Target, a bacterial orphan protein or one domain of it: MQIKLPLAEEKKLTVLSRIEPGCLGPEGIKHVAAFCEFAQKQLSSLDSDFVHWQLSPRHDKNQAEMQYQLSNKTLSYQQAERYLALFDQSLDTFESHLHEQLAQLIDQYLGQ

Starting binder, a nanobody numbered sequentially along its chain: QVQLVESGGGLVQAGGSLRLSCAASRSIPNILFMGWYRQAPGKQRELVADITINGLTKYADSVKGRFTIARDNAKNTAYLQMNSLKPEDTAVYYCNAAIIGDDEAELWGQGTQVTVSS

The predicted pose of the binder on its target:
């Protein structure tokens, strides 16, 4: 039996996007946590039929900026690509669209 | 090494039905994808149907409404119900599986022949 959209919350693809504090300017480390909370609220309707967004500061250079999870397990890049194809999306266009949205939100945060 | 074993292929008249099965040779946890691909002589291998661990499916346009993929996660088995078969469906059908995580290796079966006579 095919599963229809929207997916139940526990079945959604979790997309972690970690924000570099420097993206918010020289004082970014002071504001990045608040920005992530703001941005997560603004993005809550984006692809919400199948995506659960998690935005957080990138505290550590060893953390990936983008990470995809299903059932609390991390997907490889190829697995994320194959999963998004179920929704007629490519990973490249998915990430580009997110990054465009984030750039707009950063501009709003900075008063631009 | 784990292998996928296909069964259920054969010769069938147009308009008929077949049910393909694909099982892992031993228990494998966390198979993210199980899928069916097919290859006719002289043609490229194409996706027929794909199904995730959480039940999301994708079908080739040419088989939508006629084919249904299902999986039994406890048995690590996928099924392809093929109804209203056409001669154009004649191909070797391959099962594929991908295990969740950072492994890039996919598992493939050796294939099962499906032949649809007019």
């Amino acid at each position: 039996m095919q599963i229809k959209l929207p997916l139940a919350e526990e079945k959604k693809l979790t997309v972690l996007s970690r924000i570099e504090p420097g993206c918010l300017g020289p004082e970014g480390i002071k504001h990045v946590a608040a920005f992530c909370e703001f941005a997560q609220k603004q993005l809550s309707s984006l692809d919400s039929d199948f995506v659960h967004w998690q935005l957080s500061p990138r505290h550590d250079k060893n953390q990936a900026e983008m990470q995809y999870q299903l059932s609390n397990k991390t997907l490889s890049y190829q697995q994320a690509e194959r999963y998004l194809a179920l929704f007629d999306q490519s990973l490249d266009t998915f990430e580009s669209h997110l990054h465009e949205q984030l750039a707009q939100l950063i501009d709003q945060y900075l008063g631009q | 090494q784990v292998q996928l074993v296909e069964s259920g292929g054969g010769l069938v008249q147009a308009g008929g039905s077949l049910r393909l099965s694909c099982a892992a040779s031993r228990s494998i946890p966390n198979i993210l994808f199980m899928g069916w691909y097919r290859q006719a002589p002289g043609k490229q291998r194409e996706l027929v149907a794909d199904i995730t661990i959480n039940g999301l499916t994708k079908y080739a346009d040419s088989v939508k409404g006629r084919f249904t993929i299902a999986r039994d996660n406890a048995k690590n088995t996928a099924y392809l119900q093929m109804n209203s078969l056409k001669p154009e469906d004649t191909a070797v059908y391959y099962c594929n599986a991908a295990i969740i995580g950072d492994d890039e290796a996919e598992l493939w079966g050796q294939g099962t022949q499906v032949t649809v006579s007019s």

The site combines a helical face, bearing target Gln79, Arg82, Tyr83 and Leu86, with a loop around Lys73 and residues near the N-terminus. All three of the nanobody's binding loops (CDRs) touch it. Every structure here, and every gain, loss or tie, is a computed estimate rather than a measurement. Each variant carries substitutions in the binder and is compared with the parent, the best design so far.

## Variant 1

Do F33Y, N54D, K58Y and I100Y together tighten or loosen the modelled complex?

Prediction: They loosen it greatly, so the parent stays. In the parent, binder Phe33 lies against the target helix, Asn54 hydrogen-bonds to target Tyr83 and the Lys11 backbone, Lys58 pairs with target Asp88, and Ile100 touches target Lys73 and Leu75. The variant has no reliable placement, leaving the cause open.

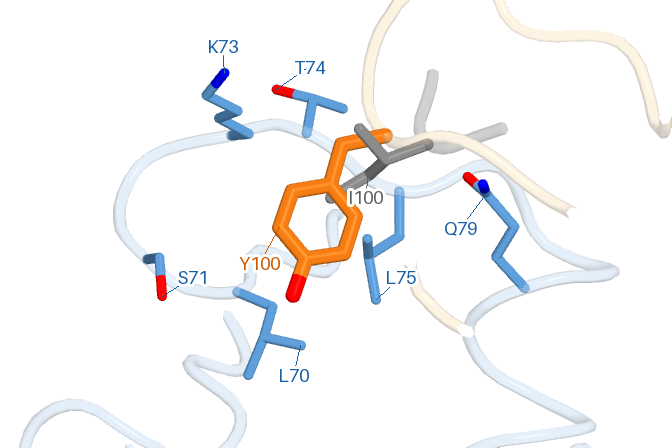
I100Y near target Lys73, Leu75 and Gln79, with the old side chain gray, the new one orange and target residues blue. Dashes in these pictures mark polar contacts in a single prediction; the text follows the consensus of the predictions, so the two can differ.

## Variant 2

Would G55R likely compromise the binder's hold?

Prediction: Unlikely; the hold stays about the same, and the parent is kept. Neither glycine nor arginine at this CDR2 position makes a lasting target contact, so the added charge apparently finds no partner.

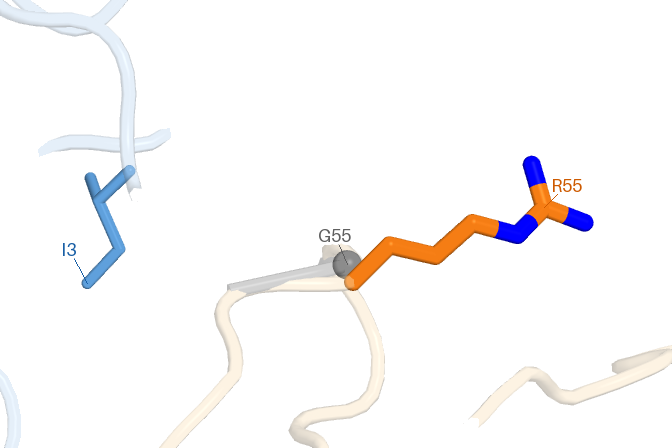
G55R beside target Ile3.

## Variant 3

Would L32I, F33Y, N54D and I100M help or hurt the interaction?

Prediction: Hurt, badly, and none is kept. Binder Leu32 originally rests on target Leu75 and Gln79, but the new contacts are too uncertain to read. F33Y and N54D recur from variant 1, making them suspects. Aspartate, for instance, cannot donate hydrogen bonds as asparagine does.

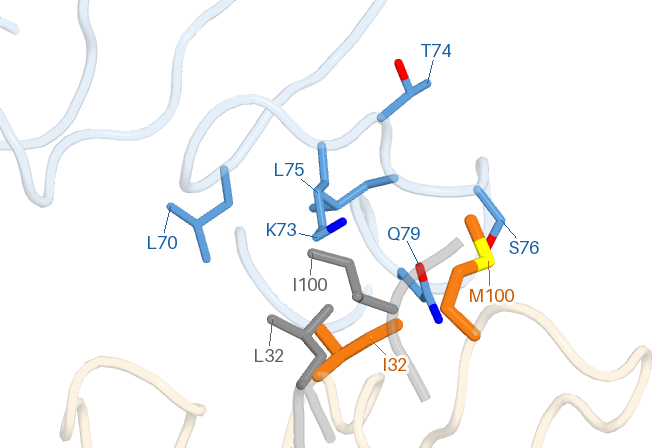
I100M and L32I, laid onto the parent's pose, near target Lys73, Leu75 and Gln79.

## Variant 4

What is the verdict on N54L, L56F, Y59R and E104R: tighter, looser or the same binding?

Prediction: Looser, so the parent stands. Leucine cannot make the hydrogen bonds of binder Asn54, and phenylalanine may fit poorly where Leu56 nestles among target Ile3, Leu7, Tyr83, Leu86 and Phe87. Binder Tyr59 originally touches target Gln2, while Glu104 has no steady partner. Without a dependable pose, these explanations remain guesses.

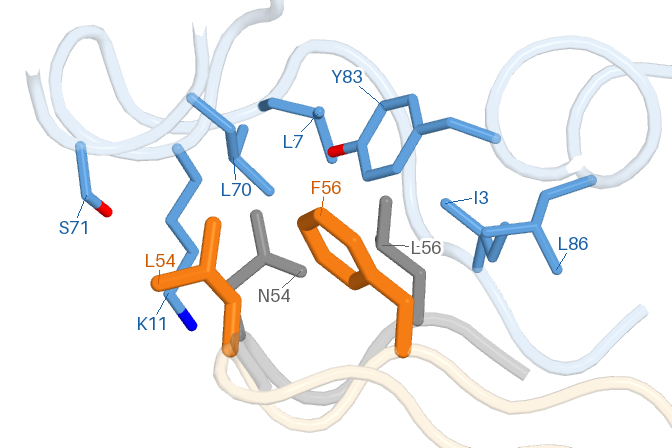
L56F and N54L near target Ile3, Leu7, Lys11, Tyr83 and Leu86.

## Variant 5

In the model, does T52W tighten or loosen the complex?

Prediction: It tightens it greatly, and this variant becomes the parent. Binder Thr52, in CDR2, touches only target Tyr83, whereas tryptophan spans Arg82, Tyr83 and Leu86. Its broad ring probably buries helix surface that threonine cannot reach. Nearby, binder Phe33 and Leu56 each give up a contact, and Tyr37 replaces Asn96 in hydrogen-bonding to target Arg82.

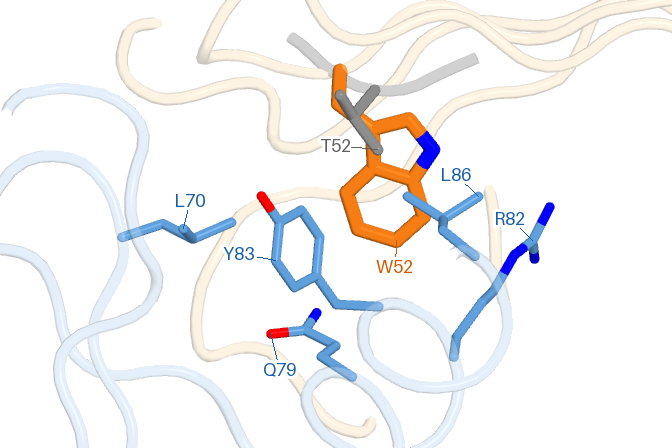
T52W with target Arg82, Tyr83 and Leu86.

## Variant 6

Are K58R, Y59F, G101D and E106P likely to weaken the hold?

Prediction: No; it is essentially unchanged, and the parent remains. Binder Arg58 rests on target Leu86 as lysine does, and position 59 still only grazes target Gln2. Binder Asp101 loses glycine's backbone bond to target Gln79, and the salt bridges from binder positions 106 and 50 to target Arg82 disappear. Those polar links seem dispensable here, unless something offsets their loss.

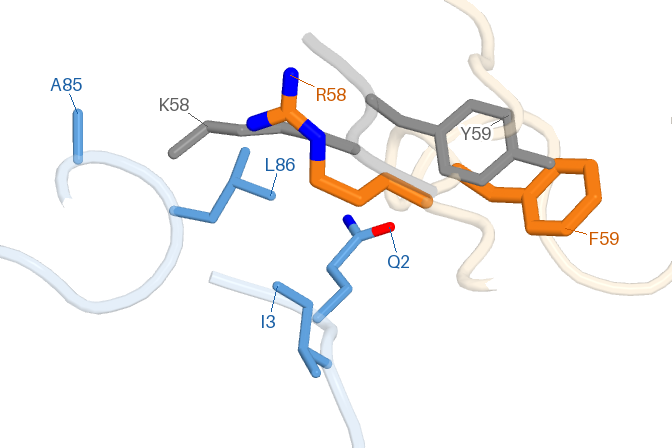
K58R and Y59F near target Gln2 and Leu86.

## Variant 7

Do N54W and Y59N help or hurt?

Prediction: They hurt severely and are dropped. Binder Trp54 touches target Lys11, Leu70 and Tyr83 but forfeits both of asparagine's hydrogen bonds. Since position 59 hardly reaches the target either way, those lost bonds are the likelier cause.

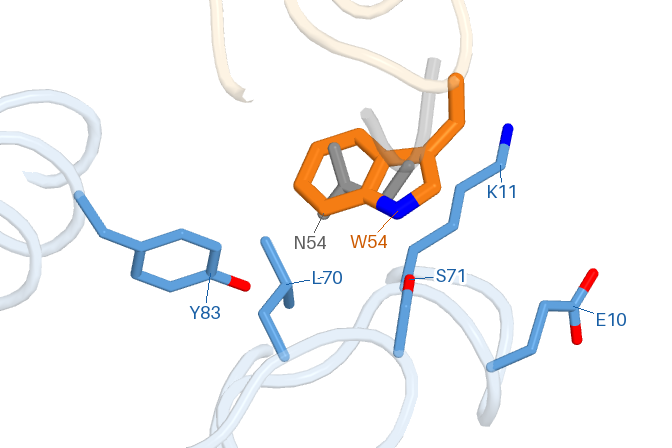
N54W among target Lys11, Leu70 and Tyr83.

## Variant 8

Is binding tighter, looser or the same with F33I and I100N?

Prediction: Tighter, giving a new parent. Binder Ile33 keeps phenylalanine's contact with target Arg82. In CDR3, Asn100 trades isoleucine's contact with target Leu75 for a hydrogen bond to the Thr74 backbone, while binder Leu32 gains target Leu70. A small amide may suit the loop's exposed backbone, though the two substitutions share the credit.

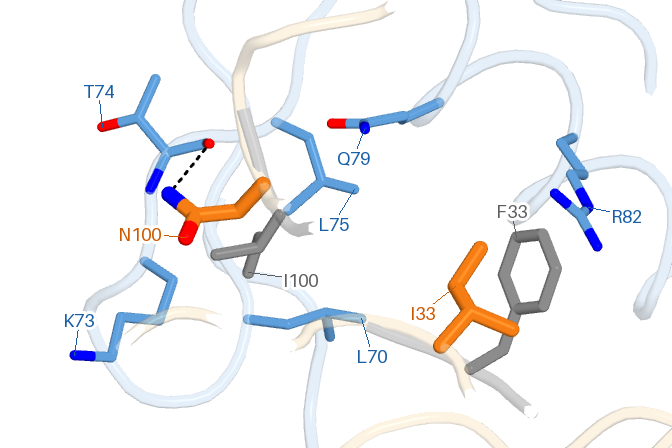
I100N and F33I near target Lys73, Thr74, Leu75 and Arg82.

## Variant 9

Do L32I and D102E tighten or loosen the computed complex?

Prediction: Neither, so the parent is retained. Binder Ile32 keeps leucine's contacts with target Leu70 and Leu75 while losing Gln79, and position 102 goes from brushing target Gln79 to no steady contact. An equally large nonpolar side chain appears to serve at 32.

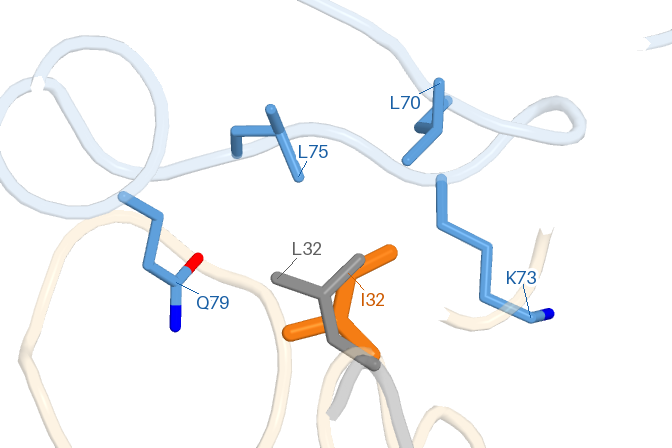
L32I beside target Leu70, Leu75 and Gln79.

## Variant 10

Would N30Q, L56M, T57M and Y59H compromise the hold?

Prediction: Unlikely; the hold tightens, and all four enter the parent. Binder Met56 leaves target Ile3 and Leu7 for Gln2, keeping Tyr83, Leu86 and Phe87. Where Thr57 merely skims target Leu86, Met57 lies against Met1 and Gln2 and bonds to Gln2 through its backbone. Binder His59, unlike tyrosine, reaches target Met1, and position 30 still bonds to target Lys73, now by its backbone. The added grip on the N-terminus plausibly explains the gain.

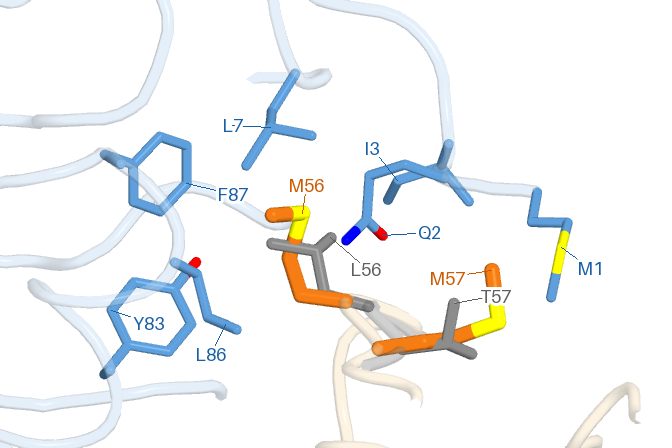
L56M and T57M near target Met1, Gln2, Tyr83, Leu86 and Phe87.

## Variant 11

Would D50P, I53V, I99V and N100D help or hurt?

Prediction: Hurt, so none carries forward. Binder Pro50 loses the salt bridge to target Arg82, and the shorter Val53 keeps target Ser71 but misses Lys73. Binder positions 99 and 100 retain their backbone bonds, while Met56 and Met57 lose links to target Gln2. Several small losses may add up.

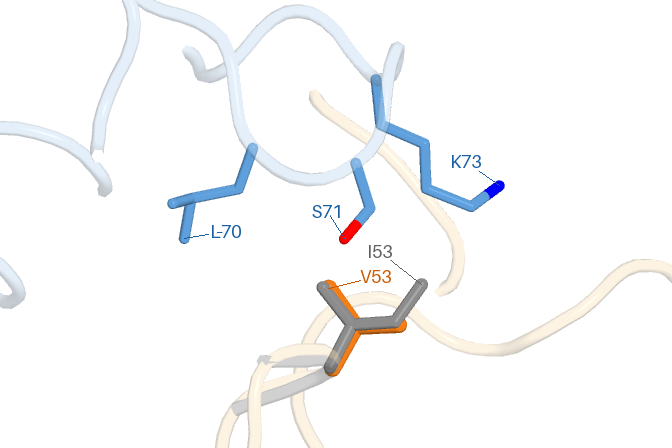
I53V beside target Ser71 and Lys73.

## Variant 12

What is the verdict on L32V, I33F, D50E and D103E?

Prediction: Looser, and the parent stays. Binder Val32 no longer reaches target Leu70, and position 33 shifts from target Gln79 to Arg82. Binder Glu50 preserves the salt bridge, and position 103 remains out of contact. Binder Trp52 also slips off target Leu75, so poorer packing against the loop may be responsible.

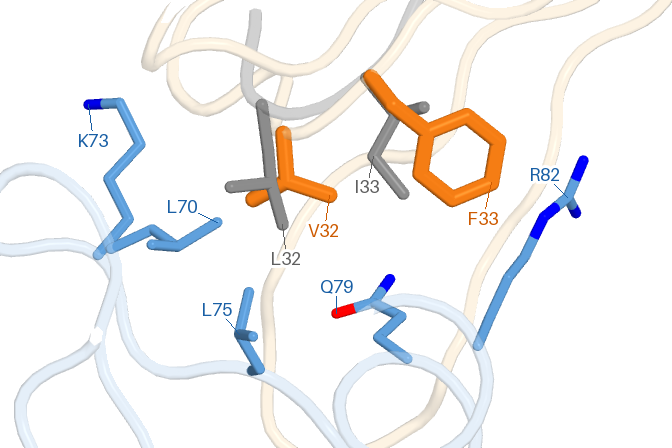
L32V and I33F near target Leu70, Leu75, Gln79 and Arg82.

## Variant 13

Do D50A, I53V, I99T and G101V tighten or loosen the modelled complex?

Prediction: They loosen it sharply and are discarded. Binder Ala50 cannot pair with target Arg82, Val53 loses target Ser71, and the backbone bond at 99 moves from target Lys73 to Gln79. Binder Val101 loses glycine's backbone bond to target Thr74, perhaps because valine is less flexible. No single change can be blamed.

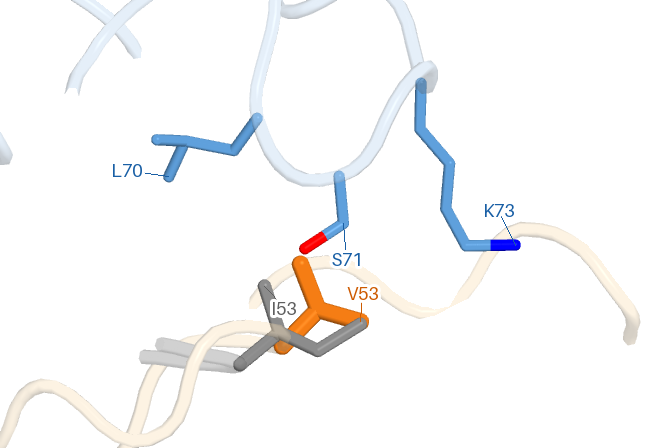
I53V with target Leu70, Ser71 and Lys73.

## Variant 14

Is L32N likely to compromise the hold?

Prediction: Yes, severely, so Leu32 stays. This CDR1 leucine packs against target Leu70, Lys73 and Leu75. Asparagine gains hydrogen bonds to target Gln79 and the Thr74 backbone but leaves Leu70 and Lys73. The new bonds apparently cannot repay the lost nonpolar burial, which fits the tolerance of isoleucine here.

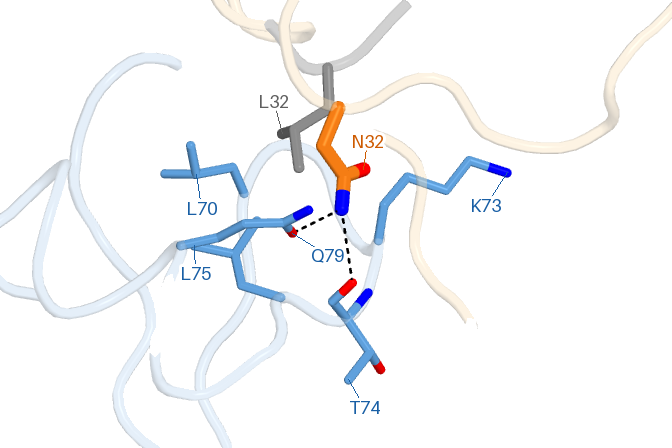
L32N among target Leu70, Thr74, Leu75 and Gln79.

## Variant 15

Would W52A, M56L, M57T and H59Y help or hurt?

Prediction: Hurt, by a wide margin, and the parent is unchanged. Binder Trp52 covers target Leu70, Leu75, Gln79, Arg82 and Tyr83, while alanine touches only Tyr83. The three reversions give up target Met1 and most contact with Gln2, and the binder shifts. Losing the ring probably matters, given variant 5, but is not tested alone.

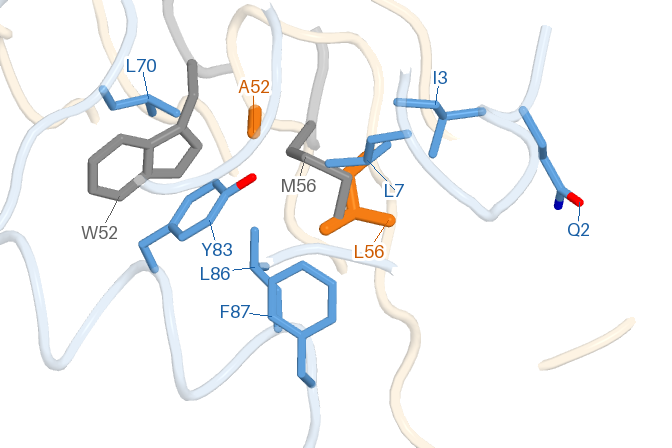
M56L and W52A near target Ile3, Leu70, Tyr83 and Phe87.

## Variant 16

With G55A and K58R, is binding tighter, looser or the same?

Prediction: Much looser, so neither is adopted. Binder Ala55 loses glycine's faint touch on target Gln2 and Ile3, while Arg58 still meets target Leu86. Binder Met56 loses target Gln2, and Met57 loses target Met1. Earlier parents tolerate arginine at either position, so this remodelled CDR2 may be more sensitive, although the contacts hardly explain so large a drop.

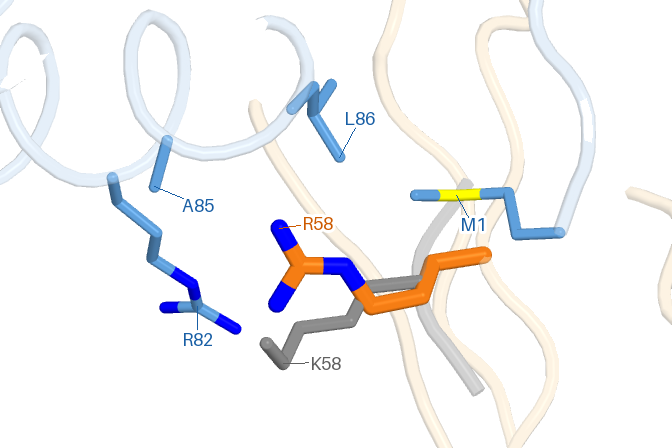
K58R near target Met1, Ala85 and Leu86.

## What the target wants

The best design overall is variant 10, carrying N30Q, F33I, T52W, L56M, T57M, Y59H and I100N, with a confidently modelled interface and predicted binding far better than at the start: QVQLVESGGGLVQAGGSLRLSCAASRSIPQILIMGWYRQAPGKQRELVADIWINGMMKHADSVKGRFTIARDNAKNTAYLQMNSLKPEDTAVYYCNAAINGDDEAELWGQGTQVTVSS

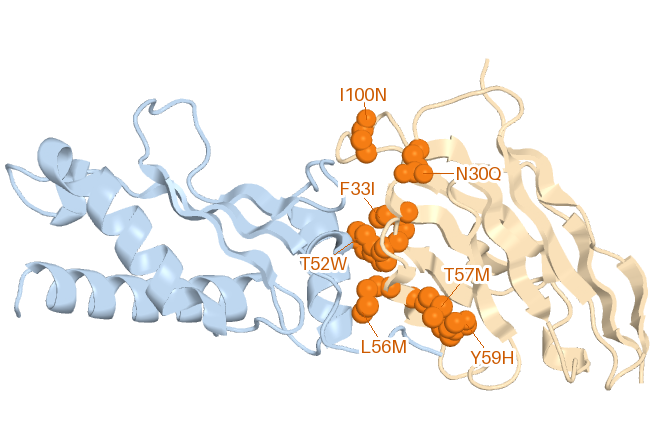
The final complex, with the target pale blue, the binder pale orange and side chains that differ from the start as orange spheres.

The predictions favor nonpolar cover across the target's helix and neighbouring loop. The clearest evidence is for a large aromatic ring at binder position 52 and a leucine-sized hydrophobic side chain at 32, both against target Leu70 and Leu75. At binder position 54 they favor asparagine, bonded to target Tyr83 and the Lys11 backbone. Every variant replacing it fares worse, though always alongside other changes.

Grouped substitutions lend support to binder Met56, Met57 and His59 around the target's N-terminus, and to Ile33 and Asn100 near target Gln79. They also suggest keeping binder Ile53 and Gly101 against the target loop. Binder Asp50 pairs with target Arg82, but the value of that bridge is uncertain.

The predictions argue against shrinking binder position 52, making 32 polar, removing the amide at 54, or changing 55 and 58 together once CDR2 grips the N-terminus. Extra hydrogen bonds do not appear worth the loss of well-fitted nonpolar contact.